User: An arginine on a strand of my target, a YdhG-like domain-containing protein, meets acidic side chains from a minibinder.

Target: MEKTGQPVEEHLAGVTPKRRRADAERLVPLLTRVTGQPAEMWGTVVGFGQYHYKYASGHEGDAPAAGFAARKAATTVYVYDGVDAHQENLARLGPHTTGVGCIYLKDLDAVDLEVLEQIVAASYAKLGDGPWTDRARDGASS

Starting binder: MKYTEKELKEIAEEAEDYFGLPVPNDMKKLLLKLLKKGMSPKDIAKKVSEEFGVSKDDKAQILYILYKFFN

Structure prediction before any mutation:
């Protein structure tokens, strides 16, 4: 993934509907505090921090260590170390669905934000420890 | 069936989000190229799985995402 240089405020101003934008505006200060990193645009992802990845195919690059995207169907909160590592906290989070490496949230008012912070903090800390080649799909090697 | 450029971008974004895997720009271009060629969802999932080293379960989810955009 590549940083795009678009101001985050400009990107968020274009987000619809109103709920999706309001939730995104809440997530920026939340993730800034949890990661200690400024928000930066990585394409359409609002990213915090950075890590290096290398796939078995030899493709490699950089990606945000934490982040979210305001998508049409839901807010996507990335869990780049994989959701399997966070099942206890996910059970306490409130309404959500998941992919292999993300949480889908339709309404932050229905979610326990302190639990969400705990998930992101743990994931962010884990990614800072080194390269991840089979991350979200297969979980972290240790 | 023919996909618009917007639909192709949405498919790529949904797959990247679901797996929590950064998709290199070259891989995004490959996905878009295969979709524009009208390649079957099954063949696209196979090709993407080979490039990302994904499991059988992740391959099945790629197929689900592709069929979602077909229907």
């Amino acid at each position: 993934m590549e940083k795009t240089g678009q101001p985050v405020e400009e990107h968020l101003a274009g987000v619809t509907p109103k709920r999706r934008r309001a939730d995104a505006e809440r997530l920026v200060p939340l993730l800034t505090r949890v990661t200690g990193q400024p928000a930066e645009m990585w394409g359409t992802v609002v990213g915090f921090g950075q890590y290096h990845y290398k796939y078995a195919s030899g493709h490699e690059g950089d990606a945000p260590a934490a982040g979210f995207a305001a998508r049409k169907a839901a807010t996507t909160v990335y869990v780049y170390d994989g959701v399997d590592a966070h099942q206890e906290n996910l059970a306490r989070l409130g309404p959500h669905t998941t992919g292999v490496g993300c949480i889908y949230l339709k309404d932050l008012d229905a979610v326990d934000l302190e639990v969400l912070e705990q998930i992101v903090a743990a994931s962010y800390a884990k990614l800072g420890d080194g390269p991840w080649t089979d991350r979200a799909r297969d979980g972290a090697s240790s | 069936m023919k996909y618009t450029e917007k639909e192709l971008k949405e498919i790529a974004e949904e797959a990247e989000d679901y797996f929590g895997l950064p998709v290199p720009n070259d891989m995004k271009k490959l996905l878009l190229k295969l979709l524009k060629k009208g390649m079957s969802p099954k063949d696209i999932a196979k090709k993407v799985s080979e490039e990302f080293g994904v499991s059988k379960d992740d391959k099945a989810q790629i197929l689900y995402i592709l069929y979602k955009f077909f229907n």

How do they fit together?

Model: All structures and binding effects here come from computation, not experiment. That arginine, Arg71, forms salt bridges with Glu13 and Asp17 on the binder's first helix. Binder Tyr18 and Phe19 rest against target Val100, and the following binder loop meets target Tyr53 and Tyr55.

User: Does a candidate with leucine in place of Asp17, valine in place of Gly20, aspartate in place of Glu51 and tyrosine in place of Phe52 help or hurt?

Model: It hurts predicted binding, and no reliable pose emerges. Leucine cannot keep Asp17's salt bridge, a plausible cost, though any of the changes could contribute.

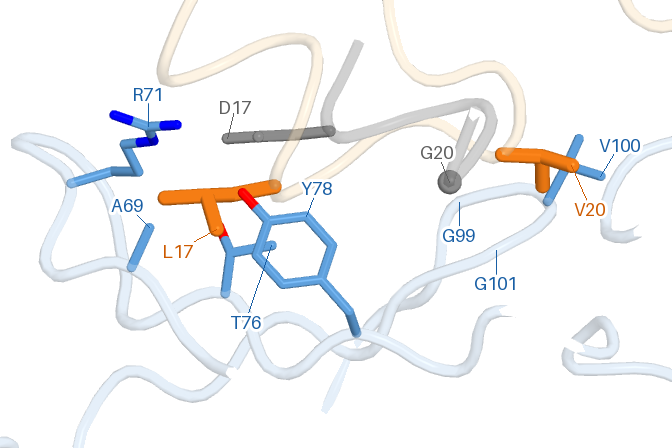
Leucine in place of Asp17 and valine in place of Gly20, overlaid on the earlier pose near Arg71 and Val100, with old side chains gray, new ones orange and target residues blue. Here and below, any dashes link polar atoms that lie close in one sampled model; the discussion ignores those that don't recur across predictions.

User: Do threonine in place of Asp17, asparagine in place of Pro24, alanine in place of Ser55 and asparagine in place of Asp58 weaken or strengthen the grip?

Model: They weaken the predicted grip. The placement is uncertain, but losing Asp17's charge, or Pro24's fit against target Tyr53, Tyr55 and His59, may matter.

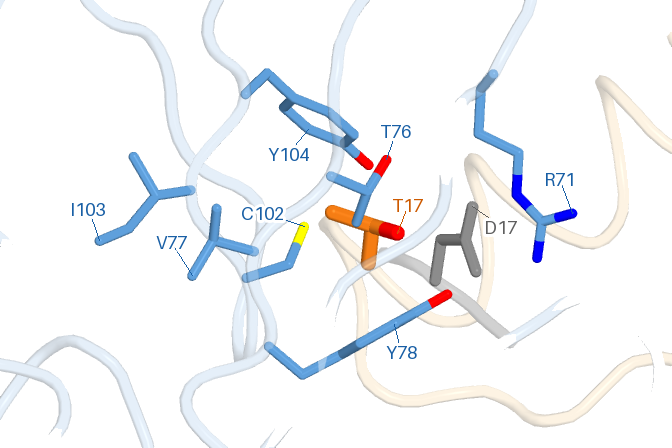
Threonine in place of Asp17, overlaid on the earlier pose near target Arg71 and Tyr78.

User: With phenylalanine in place of Asp17, tyrosine in place of Phe19 and methionine in place of Pro22, does binding go down?

Model: Yes, predicted binding falls, with no dependable pose. Pro22's ring had touched target Met1, Tyr53 and Ala63. Asp17 is lost again, which suggests its charge matters without isolating it.

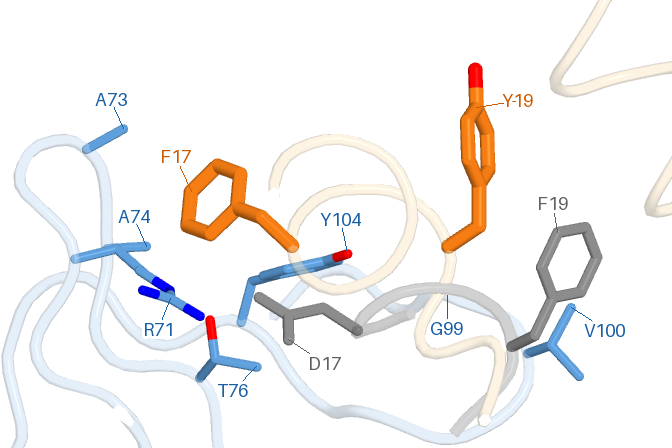
Phenylalanine in place of Asp17 and tyrosine in place of Phe19, near target Arg71 and Val100.

User: Is a candidate with glutamine in place of Leu21, isoleucine in place of Pro24, aspartate in place of Asn25 and isoleucine in place of Ser55 worth pursuing?

Model: No, it is predicted to bind worse. Its contacts are unresolved, but replacing Leu21 and Pro24 may disturb the nonpolar surface against target Tyr55.

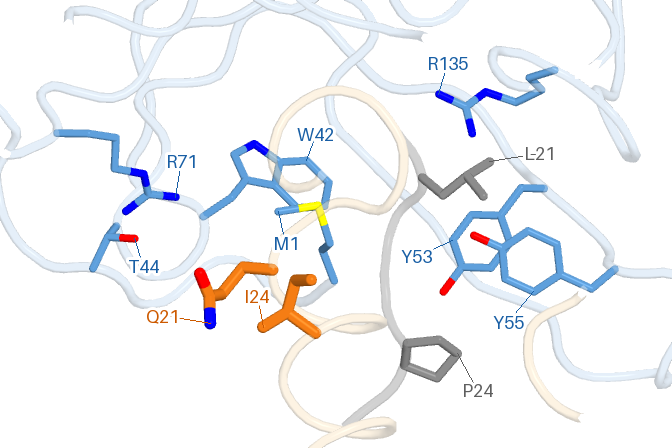
Glutamine in place of Leu21 and isoleucine in place of Pro24, overlaid on the earlier pose near target Tyr53 and Tyr55.

User: Do tyrosine in place of Glu16, asparagine in place of Ser55 and glutamate in place of Asp57 help or hurt?

Model: They help greatly in the prediction, making this the running best. On the first helix, Glu16 only grazed target Met1. Tyrosine nestles against target Met1, Val45, Tyr78 and Tyr80, a patch suited to an aromatic ring, and hydrogen-bonds to Tyr80. The binder's loop residue Asn55 hydrogen-bonds to target Asp138, while the longer Glu57 reaches target Arg137 for a salt bridge. The pose also shifts, and no single change can take the credit.

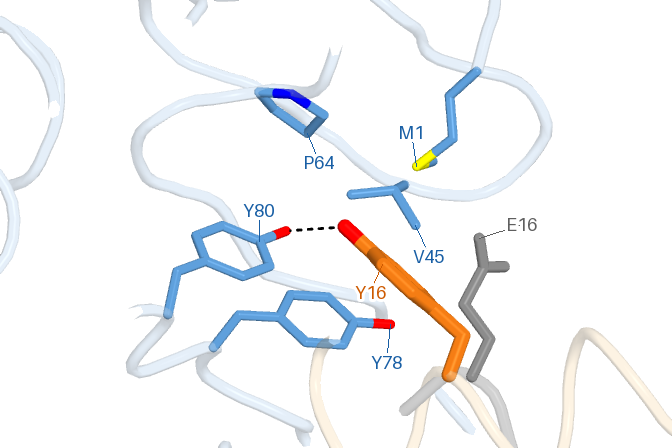
Tyrosine in place of Glu16, near target Met1, Val45, Tyr78 and Tyr80.

User: Does histidine in place of Tyr18 weaken or strengthen the grip?

Model: It sharply weakens the predicted grip and leaves the pose uncertain. Tyr18 lies against target Gly99 and Val100, with backbone hydrogen bonds to Val100 and Gly101. Histidine has the same backbone, so the larger ring probably helps seat this segment.

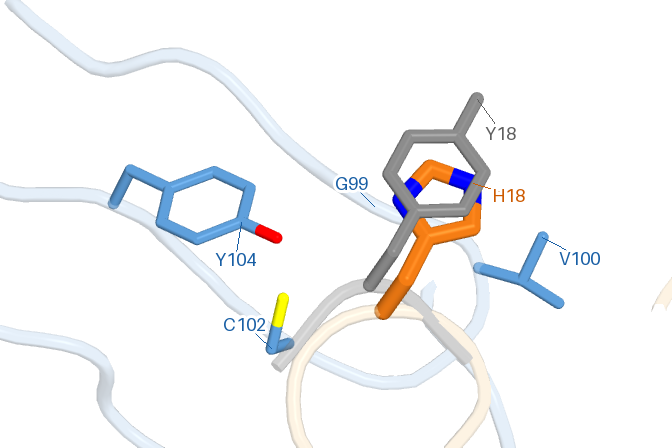
Histidine in place of Tyr18, near target Gly99 and Val100.

User: With leucine in place of Tyr18, aspartate in place of Phe19 and isoleucine in place of Pro24, does binding drop?

Model: Yes, predicted binding drops steeply. No trustworthy pose remains, but removing both rings beside target Val100 and putting a charge by that nonpolar side chain are likely costs.

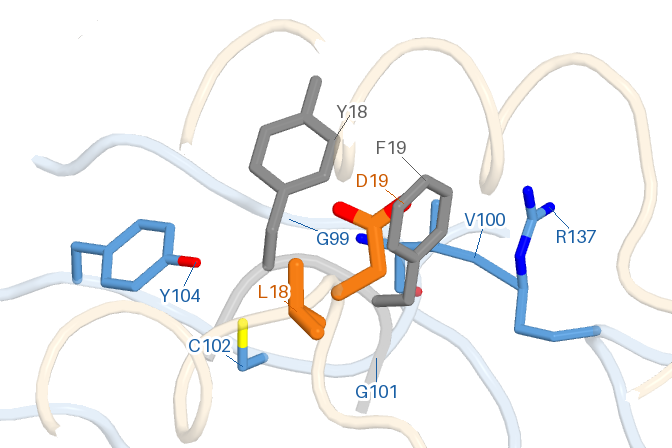
Aspartate in place of Phe19 and leucine in place of Tyr18, near target Val100 and Arg137.

User: Is a candidate with alanine in place of Leu21, aspartate in place of Glu51 and asparagine in place of Gln61 worth pursuing?

Model: No, it is predicted to bind far worse. Leu21 leans on target Arg137, which the short alanine only brushes. Binder Phe52 also loses its hydrogen bonds to target Ser57, and binder Val54 leaves target Tyr55. Binder positions 51 and 61 make little or no contact, so any effect there may be indirect.

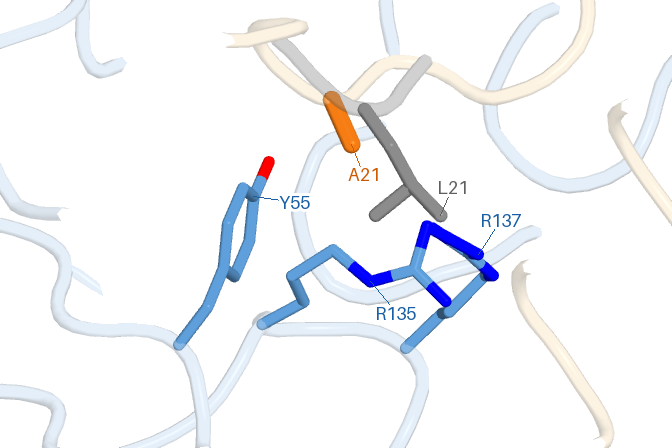
Alanine in place of Leu21, near target Tyr55, Arg135 and Arg137.

User: Do leucine in place of Tyr18, phenylalanine in place of Val54 and arginine in place of Asn55 help or hurt?

Model: They hurt predicted binding badly, with no clear placement. Losing Tyr18's ring, losing Asn55's bond to target Asp138, or crowding target Tyr55 could each contribute.

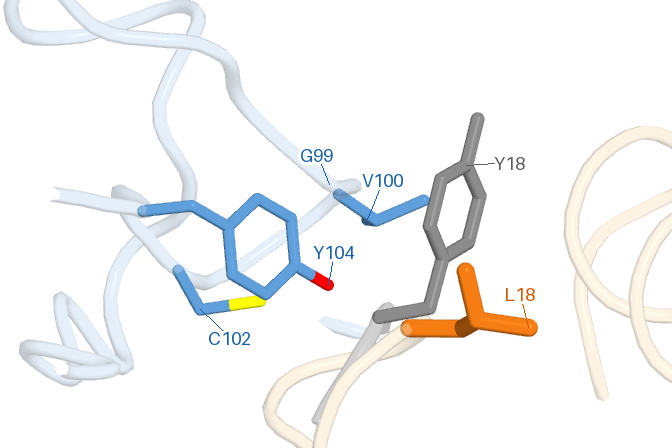
Leucine in place of Tyr18, near target Gly99 and Val100.

User: Do alanine in place of Tyr16 and glutamate in place of both Leu21 and Pro22 loosen or tighten the grip?

Model: They greatly loosen the modelled grip. The new contacts are unknown, but alanine presumably leaves the patch at target Tyr78 and Tyr80 unfilled, and the glutamates put charge where the binder's loop offered nonpolar packing.

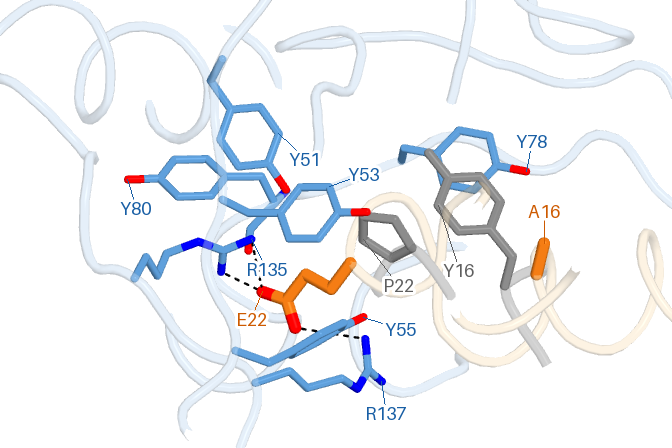
Glutamate in place of Pro22 and alanine in place of Tyr16, near target Tyr53, Tyr78 and Tyr80.

User: With phenylalanine in place of Tyr64, does binding go down?

Model: No, predicted binding goes up, and this becomes the running best. Neither residue, on the fourth helix, steadily touches the target. Binder Pro22 regains a backbone hydrogen bond to target Tyr55 while other contacts disappear, so the contacts don't explain the gain.

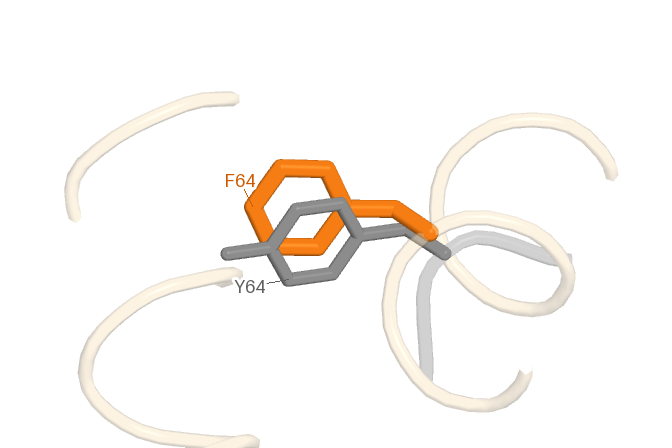
Phenylalanine in place of Tyr64, with no target residue near enough to draw.

User: Is a candidate with asparagine in place of both Gly20 and Gly53, tyrosine in place of Phe52 and serine in place of Asn55 worth pursuing?

Model: No, it is expected to bind far worse, and its pose is unsettled. The loop glycines may allow turns or close approaches that larger residues hinder. Phe52's fit against target Tyr55 and His59, and Asn55's hydrogen bond, are also at risk.

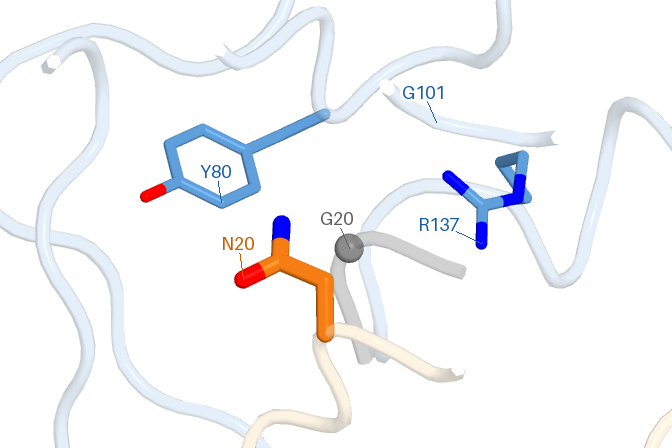
Asparagine in place of Gly20, overlaid on the earlier pose near target Tyr80, Gly101 and Arg137.

User: Do phenylalanine in place of Glu13, serine in place of Phe19, aspartate in place of Leu21 and arginine in place of Glu51 help or hurt?

Model: They hurt predicted binding severely. Without a reliable structure, the suspects are the loss of Glu13's bonds to target Arg71 and Thr44, and of nonpolar contact with target Val100 and Arg137.

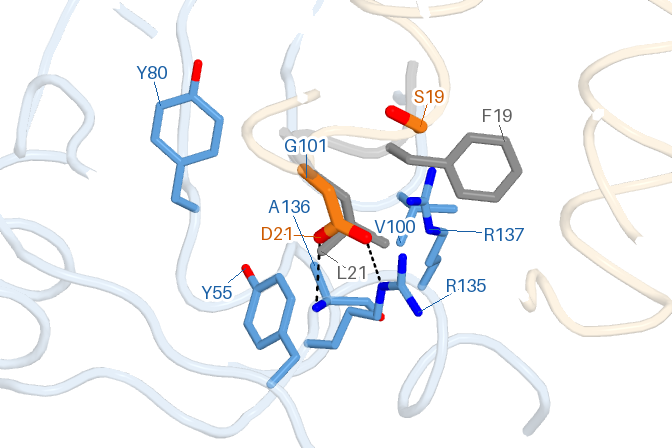
Aspartate in place of Leu21 and serine in place of Phe19, near target Val100 and Arg137.

User: Does tyrosine in place of Phe19, alone, weaken or strengthen the grip?

Model: It weakens the predicted grip. The ring still meets target Val100, but the backbone hydrogen bond to target Arg137 goes, and neighbouring contacts rearrange. The added hydroxyl may nudge the end of the helix.

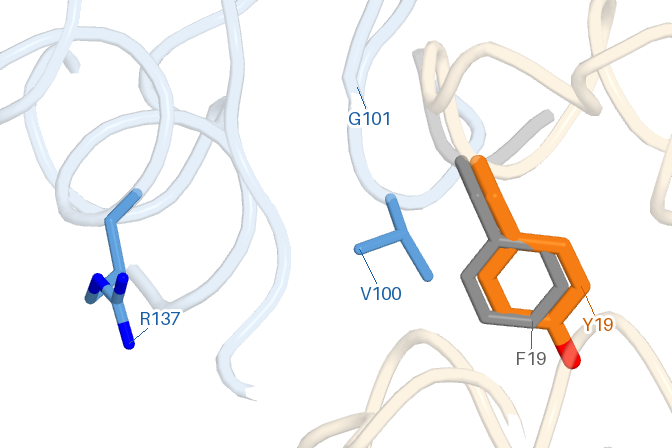
Tyrosine in place of Phe19, near target Val100, Gly101 and Arg137.

User: With only serine in place of Asn55, does binding fall?

Model: Yes, predicted binding falls a long way. The hydrogen bond to target Asp138 disappears, as does binder Glu57's salt bridge with target Arg137. Serine seems too short to anchor this loop.

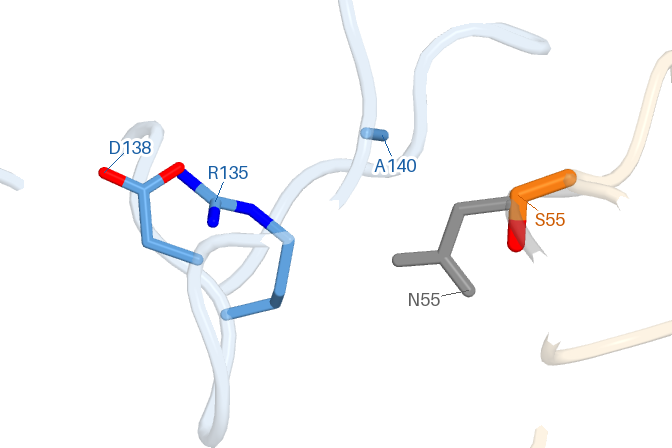
Serine in place of Asn55, near target Arg135 and Asp138.

User: Is a candidate with tyrosine in place of Phe19, valine in place of Asp26, isoleucine in place of Leu31 and glutamate in place of Asp58 worth pursuing?

Model: Yes, it is predicted to bind better and becomes the running best. On the fourth helix, Glu58 keeps aspartate's salt bridge with target Arg135, and its longer chain adds packing against that arginine and target Tyr55. On the second helix, Val26 gives up a hydrogen bond to target His59, and Ile31 makes no steady contact. Binder Tyr19 here keeps the backbone bond to target Arg137. Since it was unfavorable alone, the other changes may offset or accommodate it.

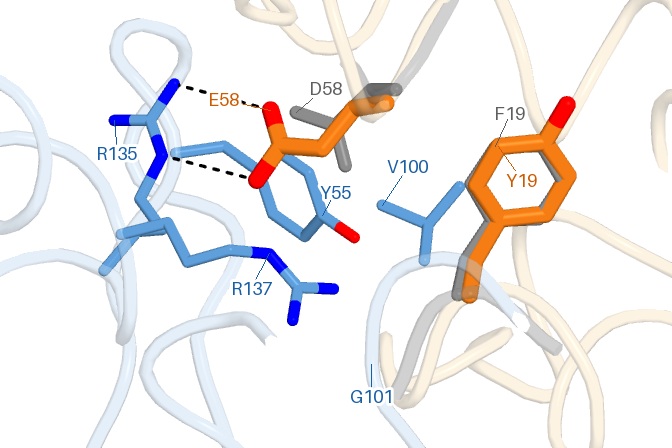
Tyrosine in place of Phe19 and glutamate in place of Asp58, near target Tyr55, Val100, Arg135 and Arg137.

User: Which design is best overall?

Model: That last candidate, with a confidently modelled interface and far better predicted binding than the start. It carries forward Tyr16, Tyr19, Val26, Ile31, Asn55, Glu57, Glu58 and Phe64.

Final binder: MKYTEKELKEIAEEAYDYYGLPVPNVMKKLILKLLKKGMSPKDIAKKVSEEFGVNKEEKAQILFILYKFFN

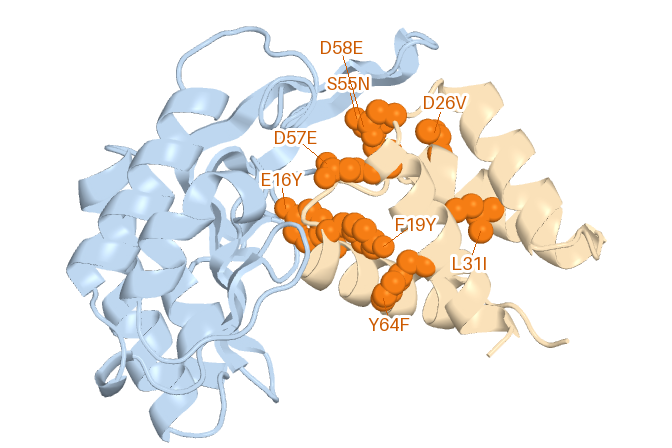
The whole final complex, with the target pale blue, the binder pale orange and side chains that differ from the start as orange spheres.

User: What does this target want from a binder?

Model: The predictions favor a helix with acids at 13 and 17 facing target Arg71, tyrosine at 16 against target Tyr78 and Tyr80, and aromatic rings at 18 and 19 beside target Val100. They also favor binder Leu21 against target Arg137, and nonpolar residues at binder 22, 24, 52 and 54 around target Tyr53 and Tyr55. Glutamates at binder 57 and 58 suit target Arg137 and Arg135.

Single changes most clearly support keeping binder Tyr18 and Asn55, although Asn55's bond to target Asp138 is not among the final contacts. Binder Phe64 is favored for unclear reasons, and Tyr19 only in combination. The rest is inferred from contacts and grouped changes. The predictions discourage shrinking the first helix's interface rings, removing its acids beside target Arg71, or putting charge at binder 19, 21 and 22.